# Nanobody design against a bacterial SCP2 domain-containing protein

The site on this bacterial SCP2 domain-containing protein posed a problem of nonpolar fit. It was mostly helical, with methionine, leucine and aromatic side chains interspersed with a few amides. A binder had to cover that uneven, greasy surface while leaving its polar groups with water or a hydrogen-bond partner. Every structure and outcome here reflects a computed view of the interface, and none was measured in a laboratory.

Target sequence: MAVDIQKLFNEEVPSKIAKNPDGAKAIGGKYQFDITGEGGGQWFLDLNAASAQAGNPGGADVTITISSTDFQKLYENPQANGMQLYFAGKLKFVGNQMLAMKLNKLFEL

Starting nanobody, numbered sequentially along the chain: EVQLVESGGGLVQTGDSLRLSCAASGSDLSGLLLAWFRQAPGKQRELVARVDSAGTADYADFAKVRFTISRDTAKQTVYLQMSSLRPEDTAVYYCAVELVFGRYWGQGTQVTVSS

Backbone model:
Amino acid sequence: MAVDIQKLFNEEVPSKIAKNPDGAKAIGGKYQFDITGEGGGQWFLDLNAASAQAGNPGGADVTITISSTDFQKLYENPQANGMQLYFAGKLKFVGNQMLAMKLNKLFEL
Amino acid sequence: EVQLVESGGGLVQTGDSLRLSCAASGSDLSGLLLAWFRQAPGKQRELVARVDSAGTADYADFAKVRFTISRDTAKQTVYLQMSSLRPEDTAVYYCAVELVFGRYWGQGTQVTVSS
């Protein structure tokens, strides 16, 4: 199933954080998502402050870069596609790799 | 494709030290977390330690004092130095490559600590 990336980051993620700000703060960290291509965009999550915003204000602990097309593959089946996308250079993590490991908890809020 | 091969396990006495090694082949692992897990008989597999590409490590509480994880990025090898071993450390020790989406596992190496 295709994911609406704009709705996911502009509506769903902020709603999850707002419904459980203590859970977001327990995850912690500052995450920059750079989704390239059509339907993509930039989003910054400050889980220490339980906040989310569009854009790139700077100061992220980790930056995740992926095209919108590859994000669809990743979102649909992260376990099947994540490592393949990473080794193909299509999914990039820059910064704190330990914080990146906590991203799955964000979607469990 | 990634293959992980553990070595260095064996039978040792209480108080001994062991160094486990895990060699990775097939792909560049420099951007991934490397980890050691262990599984004692009848128990769930549990994290021992993980280390990032910069050498920053995260340890389970039981491992913080007695175990040290390290990696050699050029050799694509991760190590677990275990000291002051106790019978409760008896387990199969597994090397792992970690990404947020999953793990690849080695076959494991048996460590047995006699009293």

In the starting model, the binder's framework V2 and CDR1 residues S27, L29 and L32 gathered around target F87. Binder L33 and CDR2 met target Q97 and M98, while CDR3 lay against a stretch that included target L74, M83, F93 and M101. Each round edited the template, meaning the best design so far, which was at first the starting nanobody.

Round 1. D52T/L99V changed a CDR2 aspartate that rested on target Q97 and a CDR3 leucine that touched target M83 and F93. According to the prediction, the pair made the binder worse at holding the target. No reliable pose emerged. Valine may have been too short to replace leucine, but its effect could not be separated from the loss of the aspartate.

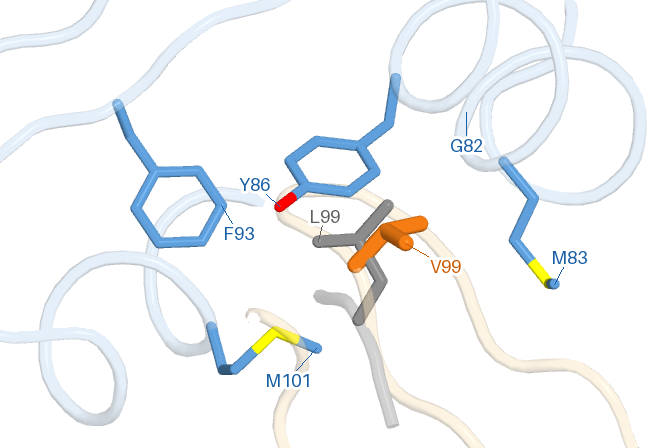
L99V near target M83, Y86 and F93, with the old side chain gray, the new one orange and target residues blue. Each close-up shows one of several predicted models, with close polar atoms joined by dashes; the text goes by what most predictions agree on, which may be fewer bonds.

Round 2. L33V/F101L shortened the CDR1 leucine lying against target Q97, M98 and M101, and replaced the CDR3 ring that met target L74, P78, G82 and L91. The predicted result was a probable impairment. The binder could not be placed with confidence. Both edits removed nonpolar bulk, so either might have left a gap.

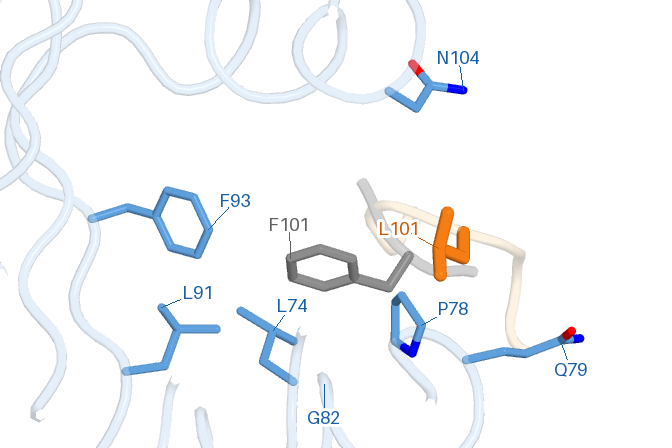
F101L laid onto the template's pose, among target L74, P78, G82 and L91.

Round 3. V51I/Y104V enlarged a CDR2 residue that only grazed target M98 and shrank the CDR3 tyrosine resting on target M83. Scoring suggested poorer predicted binding. The new contacts were uncertain. Losing a ring against methionine was a plausible cost, although the isoleucine could also have disturbed CDR2.

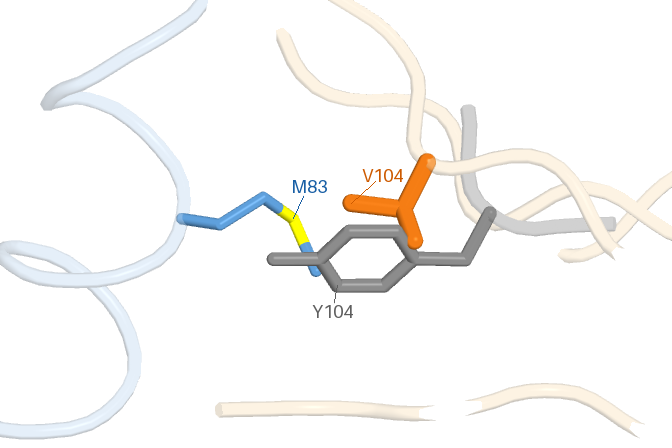
Y104V beside target M83.

Round 4. S30L/L33Q altered CDR1, where S30 brushed target Q97 and L33 lay across target Q97, M98 and M101. In the prediction, the binder became worse at holding the target. No dependable arrangement was found. A polar amide may have suited the methionines less well than leucine did, though S30L could have contributed.

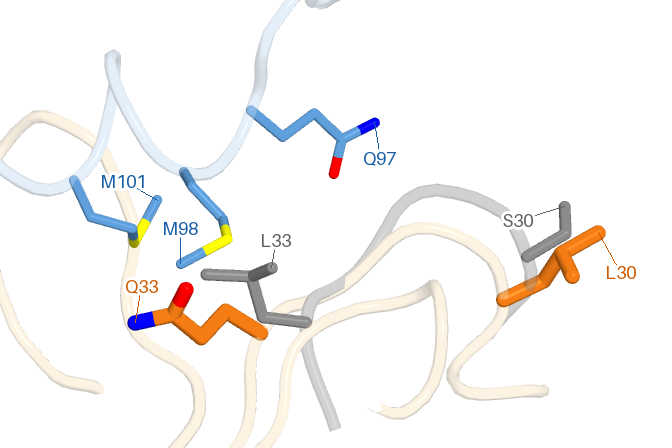
L33Q and S30L with target Q97, M98 and M101.

Round 5. A54R put a long, positively charged side chain at a CDR2 position that had no steady target contact. The computed outcome was a probable wash, and the template stayed unchanged. R54 reached target N96 and binder D28 gained a backbone hydrogen bond to target Y86, while binder L29 lost contact with target F87. These changes may have offset one another.

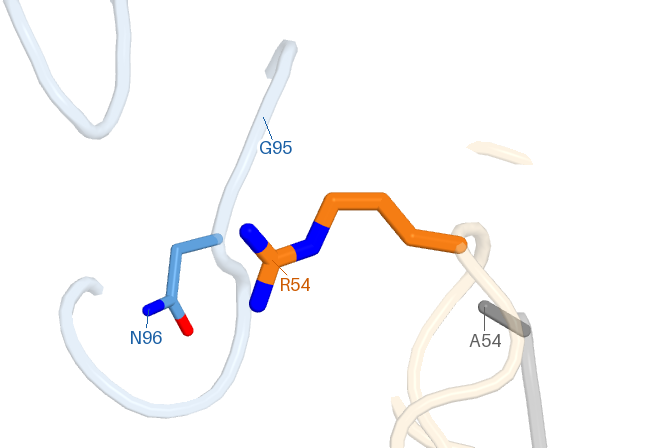
A54R beside target G95 and N96.

Round 6. D28S removed the charge from a CDR1 residue at the fringe of target F87. Scoring pointed to poorer predicted binding. The variant had no trustworthy pose, and the faint original contact did not explain the decline. Aspartate may have helped to shape the loop.

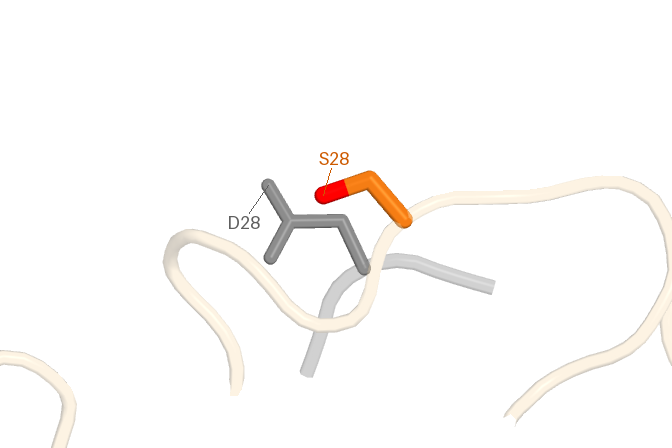
D28S, with no target residue close enough to be drawn.

Round 7. S53Y/L99F placed rings where CDR2 S53 had hydrogen-bonded to target Q97 and CDR3 L99 had touched target M83 and F93. The binder was predicted to hold the target less well. Its position was left unresolved. Crowding at either site was possible, as was loss of the serine's hydrogen bond.

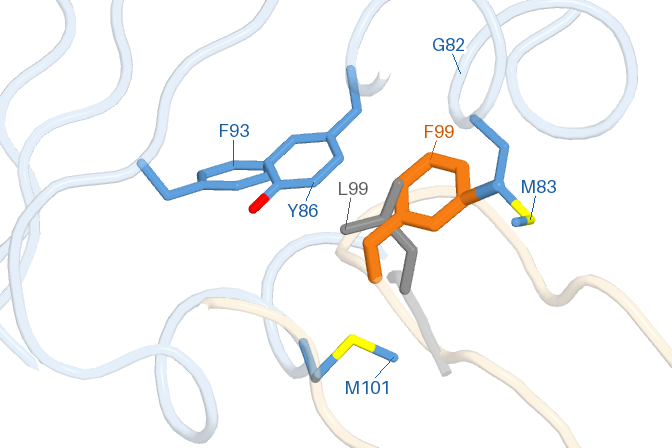
L99F near target M83, Y86 and F93.

Round 8. L32F enlarged the CDR1 leucine that sat against target Y86 and F87. Modelling indicated a probable impairment. No convincing complex resulted. Aromatic rings often pack well together, but they need room, and this position may have lain too close to the target to admit another.

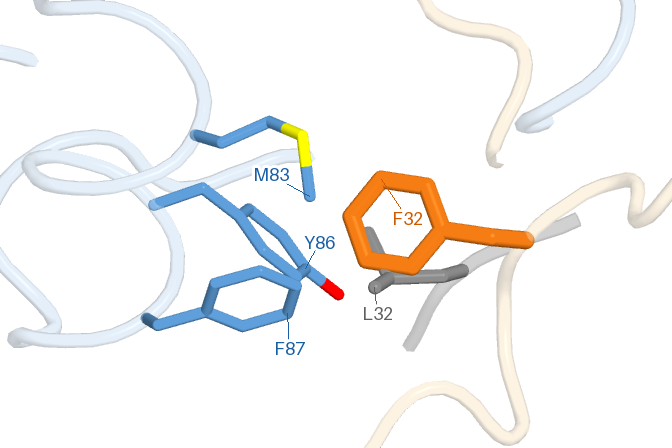
L32F beside target M83, Y86 and F87.

Round 9. S53H/F101D replaced the serine bonded to target Q97 and put an acid where the CDR3 ring had met target L74, P78, G82 and L91. Scoring suggested weaker predicted binding. New contacts could not be assigned. Stripping water from a carboxylate among nonpolar groups is costly, which made F101D a suspect, but histidine might also have fitted poorly.

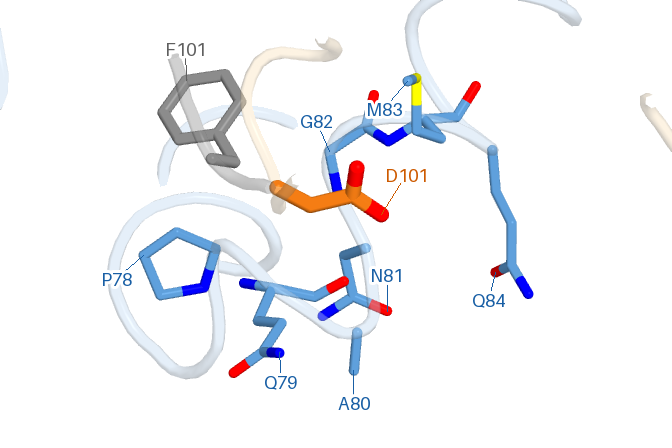
F101D laid onto the template's pose, near target P78, Q79, G82 and M83.

Round 10. S53T added a methyl group to the CDR2 serine that hydrogen-bonded to target Q97. According to the prediction, it left the binder worse at holding the target. The model gave no firm pose. Keeping a hydroxyl was not enough, perhaps because branching crowded the site or turned that hydroxyl away from its partner.

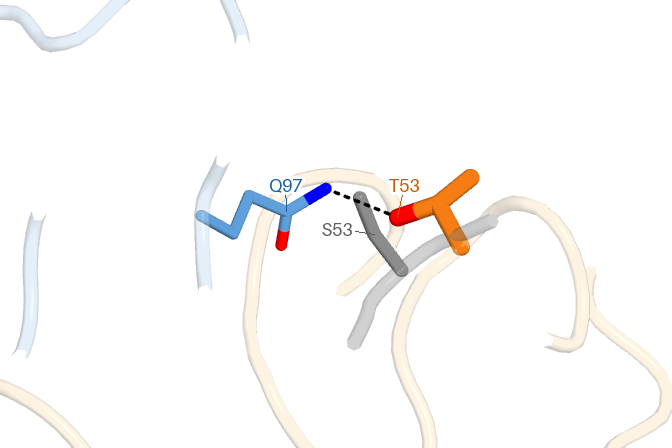
S53T beside target Q97.

Round 11. G31S/F101L gave a side chain to the CDR1 glycine whose backbone bonded to target Y86, and put leucine in place of the ring touching target L74, P78, G82 and L91. The prediction was a probable impairment. The geometry remained uncertain. F101L had now appeared in two unfavorable pairs, which hinted that the ring mattered, although serine could have restricted a backbone shape open to glycine.

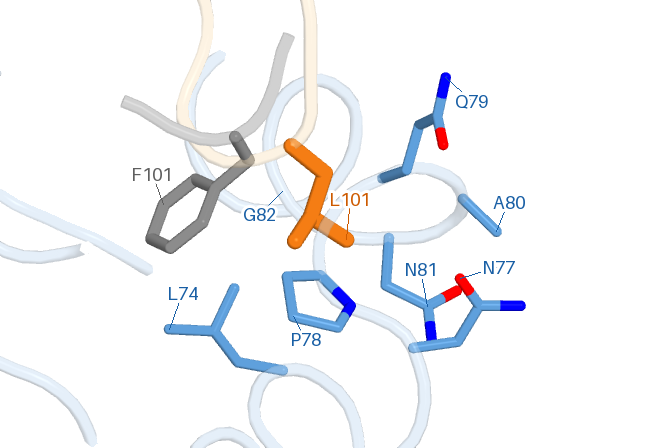
F101L laid onto the template's pose, near target L74, P78, Q79 and G82.

Round 12. R50I exchanged the CDR2 arginine lying against target M98 for a shorter, branched hydrocarbon. Scoring indicated poorer predicted binding. No placement was secure enough to interpret. Isoleucine is chemically compatible with methionine, so arginine's reach, flexibility or charge may have been what was missed.

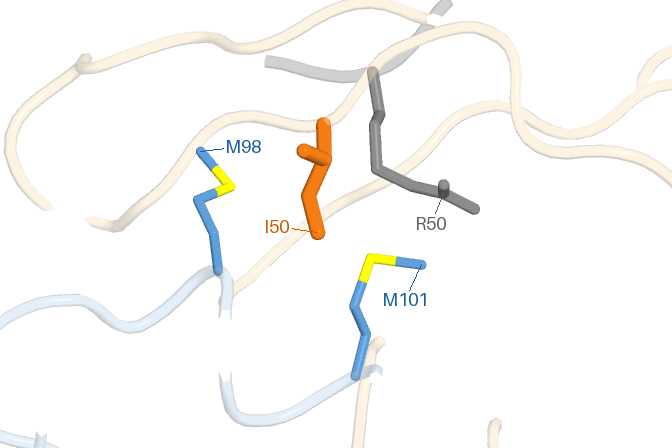
R50I with target M98 and M101.

Round 13. L99I/F101K reshaped the CDR3 leucine on target M83 and F93, and substituted lysine for the ring on target L74, P78, G82 and L91. The binder's predicted hold on the target worsened. No credible pose was obtained. As with aspartate in round 9, a charge may have been ill suited to this nonpolar patch, but neither charge was tested alone.

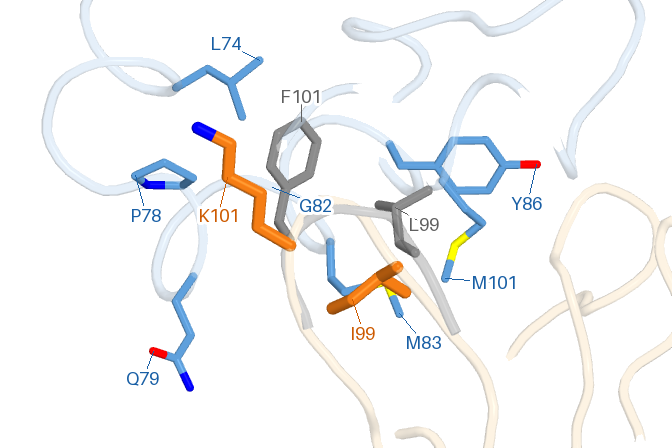
F101K and L99I laid onto the template's pose, near target L74, P78, M83 and Y86.

Round 14. L32A/A54R trimmed the CDR1 leucine on target Y86 and F87 and put arginine at the CDR2 position that lacked a steady contact. The computed outcome was a probable improvement, and a large one, so this variant became the template. A32 still touched target Y86 and added a backbone hydrogen bond to it, while R54 only skimmed target G95. Binder S27 gained a hydrogen bond to the backbone of target F87, and binder Y104 lost contact with target M83. Because A54R alone had been neutral, L32A probably drove the gain, though it might have needed the arginine. A smaller side chain may have let CDR1 settle closer, consistent with the decline on L32F.

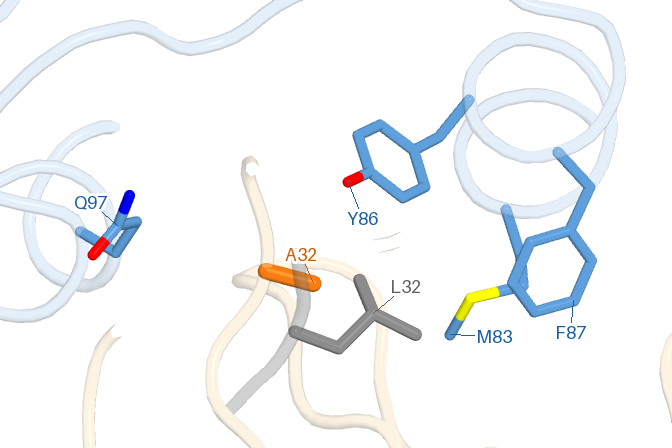
L32A with target M83, Y86, F87 and Q97.

Round 15. L99V shortened the CDR3 leucine, which in the new template touched target M83, Y86 and F93. Scoring suggested far poorer predicted binding, and the edit was dropped. Valine kept target M83 and Y86 but no longer reached F93. Binder F101 also lost target F93, and binder S30 lost its backbone hydrogen bond to target Q97. Leucine's shape and reach apparently supported the fit beyond its own contacts.

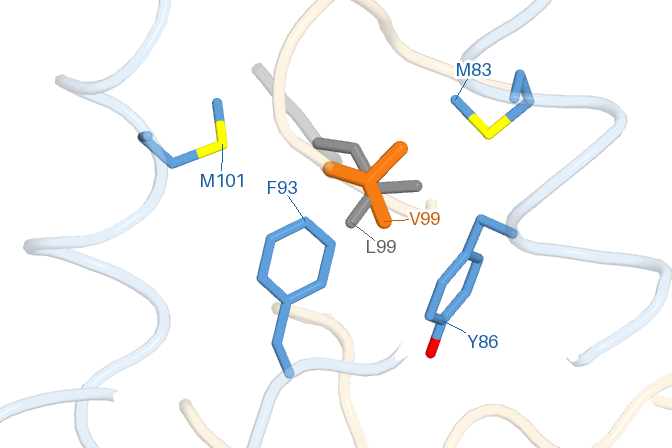
L99V among target M83, Y86, F93 and M101.

Round 16. V100Y introduced a large aromatic side chain where the CDR3 valine had touched target M101 and N104. According to the prediction, it made the binder better at holding the target, and it joined the template. Y100 kept those contacts and extended to target F93 and L103. Binder F101 and Y104 gained contact with target M83, while binder D58 lost target M98. The ring probably covered nonpolar surface that valine could not reach.

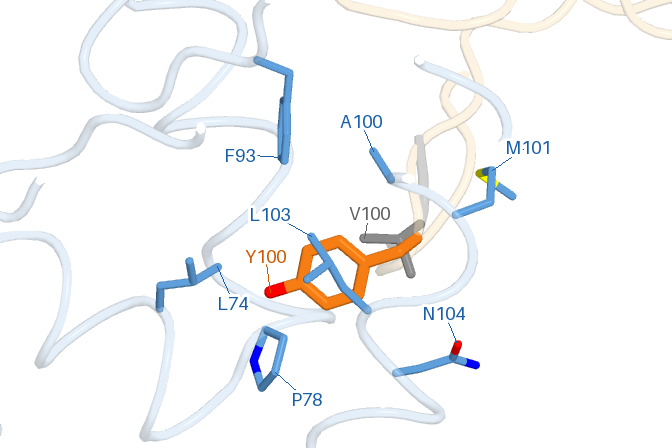
V100Y among target F93, M101, L103 and N104.

Round 17. L99I moved the branch point of the CDR3 side chain lying against target M83, Y86 and F93. The predicted result was a probable impairment, large in size, and the template kept leucine. Isoleucine touched the same residues, so its own contacts did not explain the drop. Elsewhere, binder S53 lost a backbone hydrogen bond to target Q97 and binder Y100 lost target F93, although binder D58 regained target M98 and binder F101 formed a backbone hydrogen bond to target Q79. Branching next to the backbone, a feature shared with valine, may have shifted the loop.

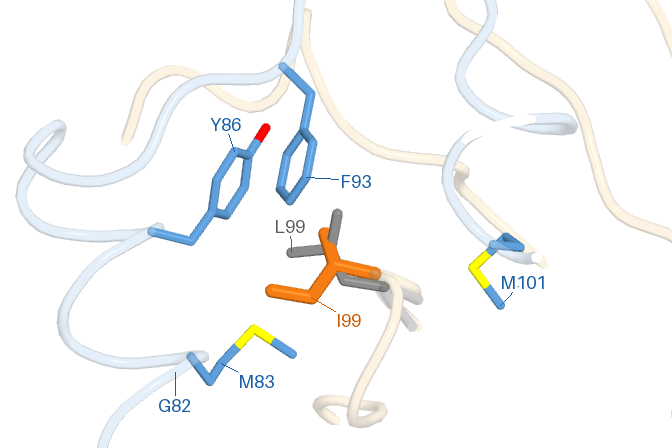
L99I among target M83, Y86, F93 and M101.

The best design overall came from round 16 and carried L32A/A54R/V100Y. It was predicted to bind far better than the starting nanobody, and its interface was modelled with confidence.

Final sequence: EVQLVESGGGLVQTGDSLRLSCAASGSDLSGALLAWFRQAPGKQRELVARVDSRGTADYADFAKVRFTISRDTAKQTVYLQMSSLRPEDTAVYYCAVELYFGRYWGQGTQVTVSS

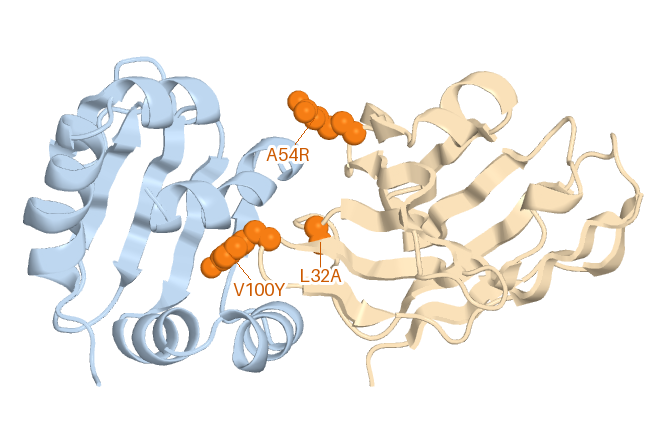
The final complex, with the target pale blue, the binder pale orange and the side chains changed by L32A/A54R/V100Y as orange spheres.

The predictions favored a binder that brought its CDR1 backbone to target Y86 and filled the neighboring nonpolar surface with CDR3. In CDR1, that meant a small alanine at position 32, with backbone hydrogen bonds from binder D28, G31 and A32 to target Y86. In CDR3, it meant leucine at 99 against target M83, Y86 and F93, and tyrosine at 100 reaching target F93 and L103. In CDR2, the predictions preferred R50 against target M98 and an unbranched S53 bonded to target Q97, whereas arginine at 54 offered no clear benefit alone. Nonpolar L33 and aromatic F101 and Y104 also appeared worth keeping in the binder, though they were changed only in paired edits.

The clearest things to avoid were valine or isoleucine at binder position 99 and added bulk at 32. D28S, R50I and S53T were each disfavored on their own, and charge at binder position 101 looked unfavorable on less direct evidence. Greasy as the site was, the predictions rewarded nonpolar side chains only where their size and branching appeared to suit the space.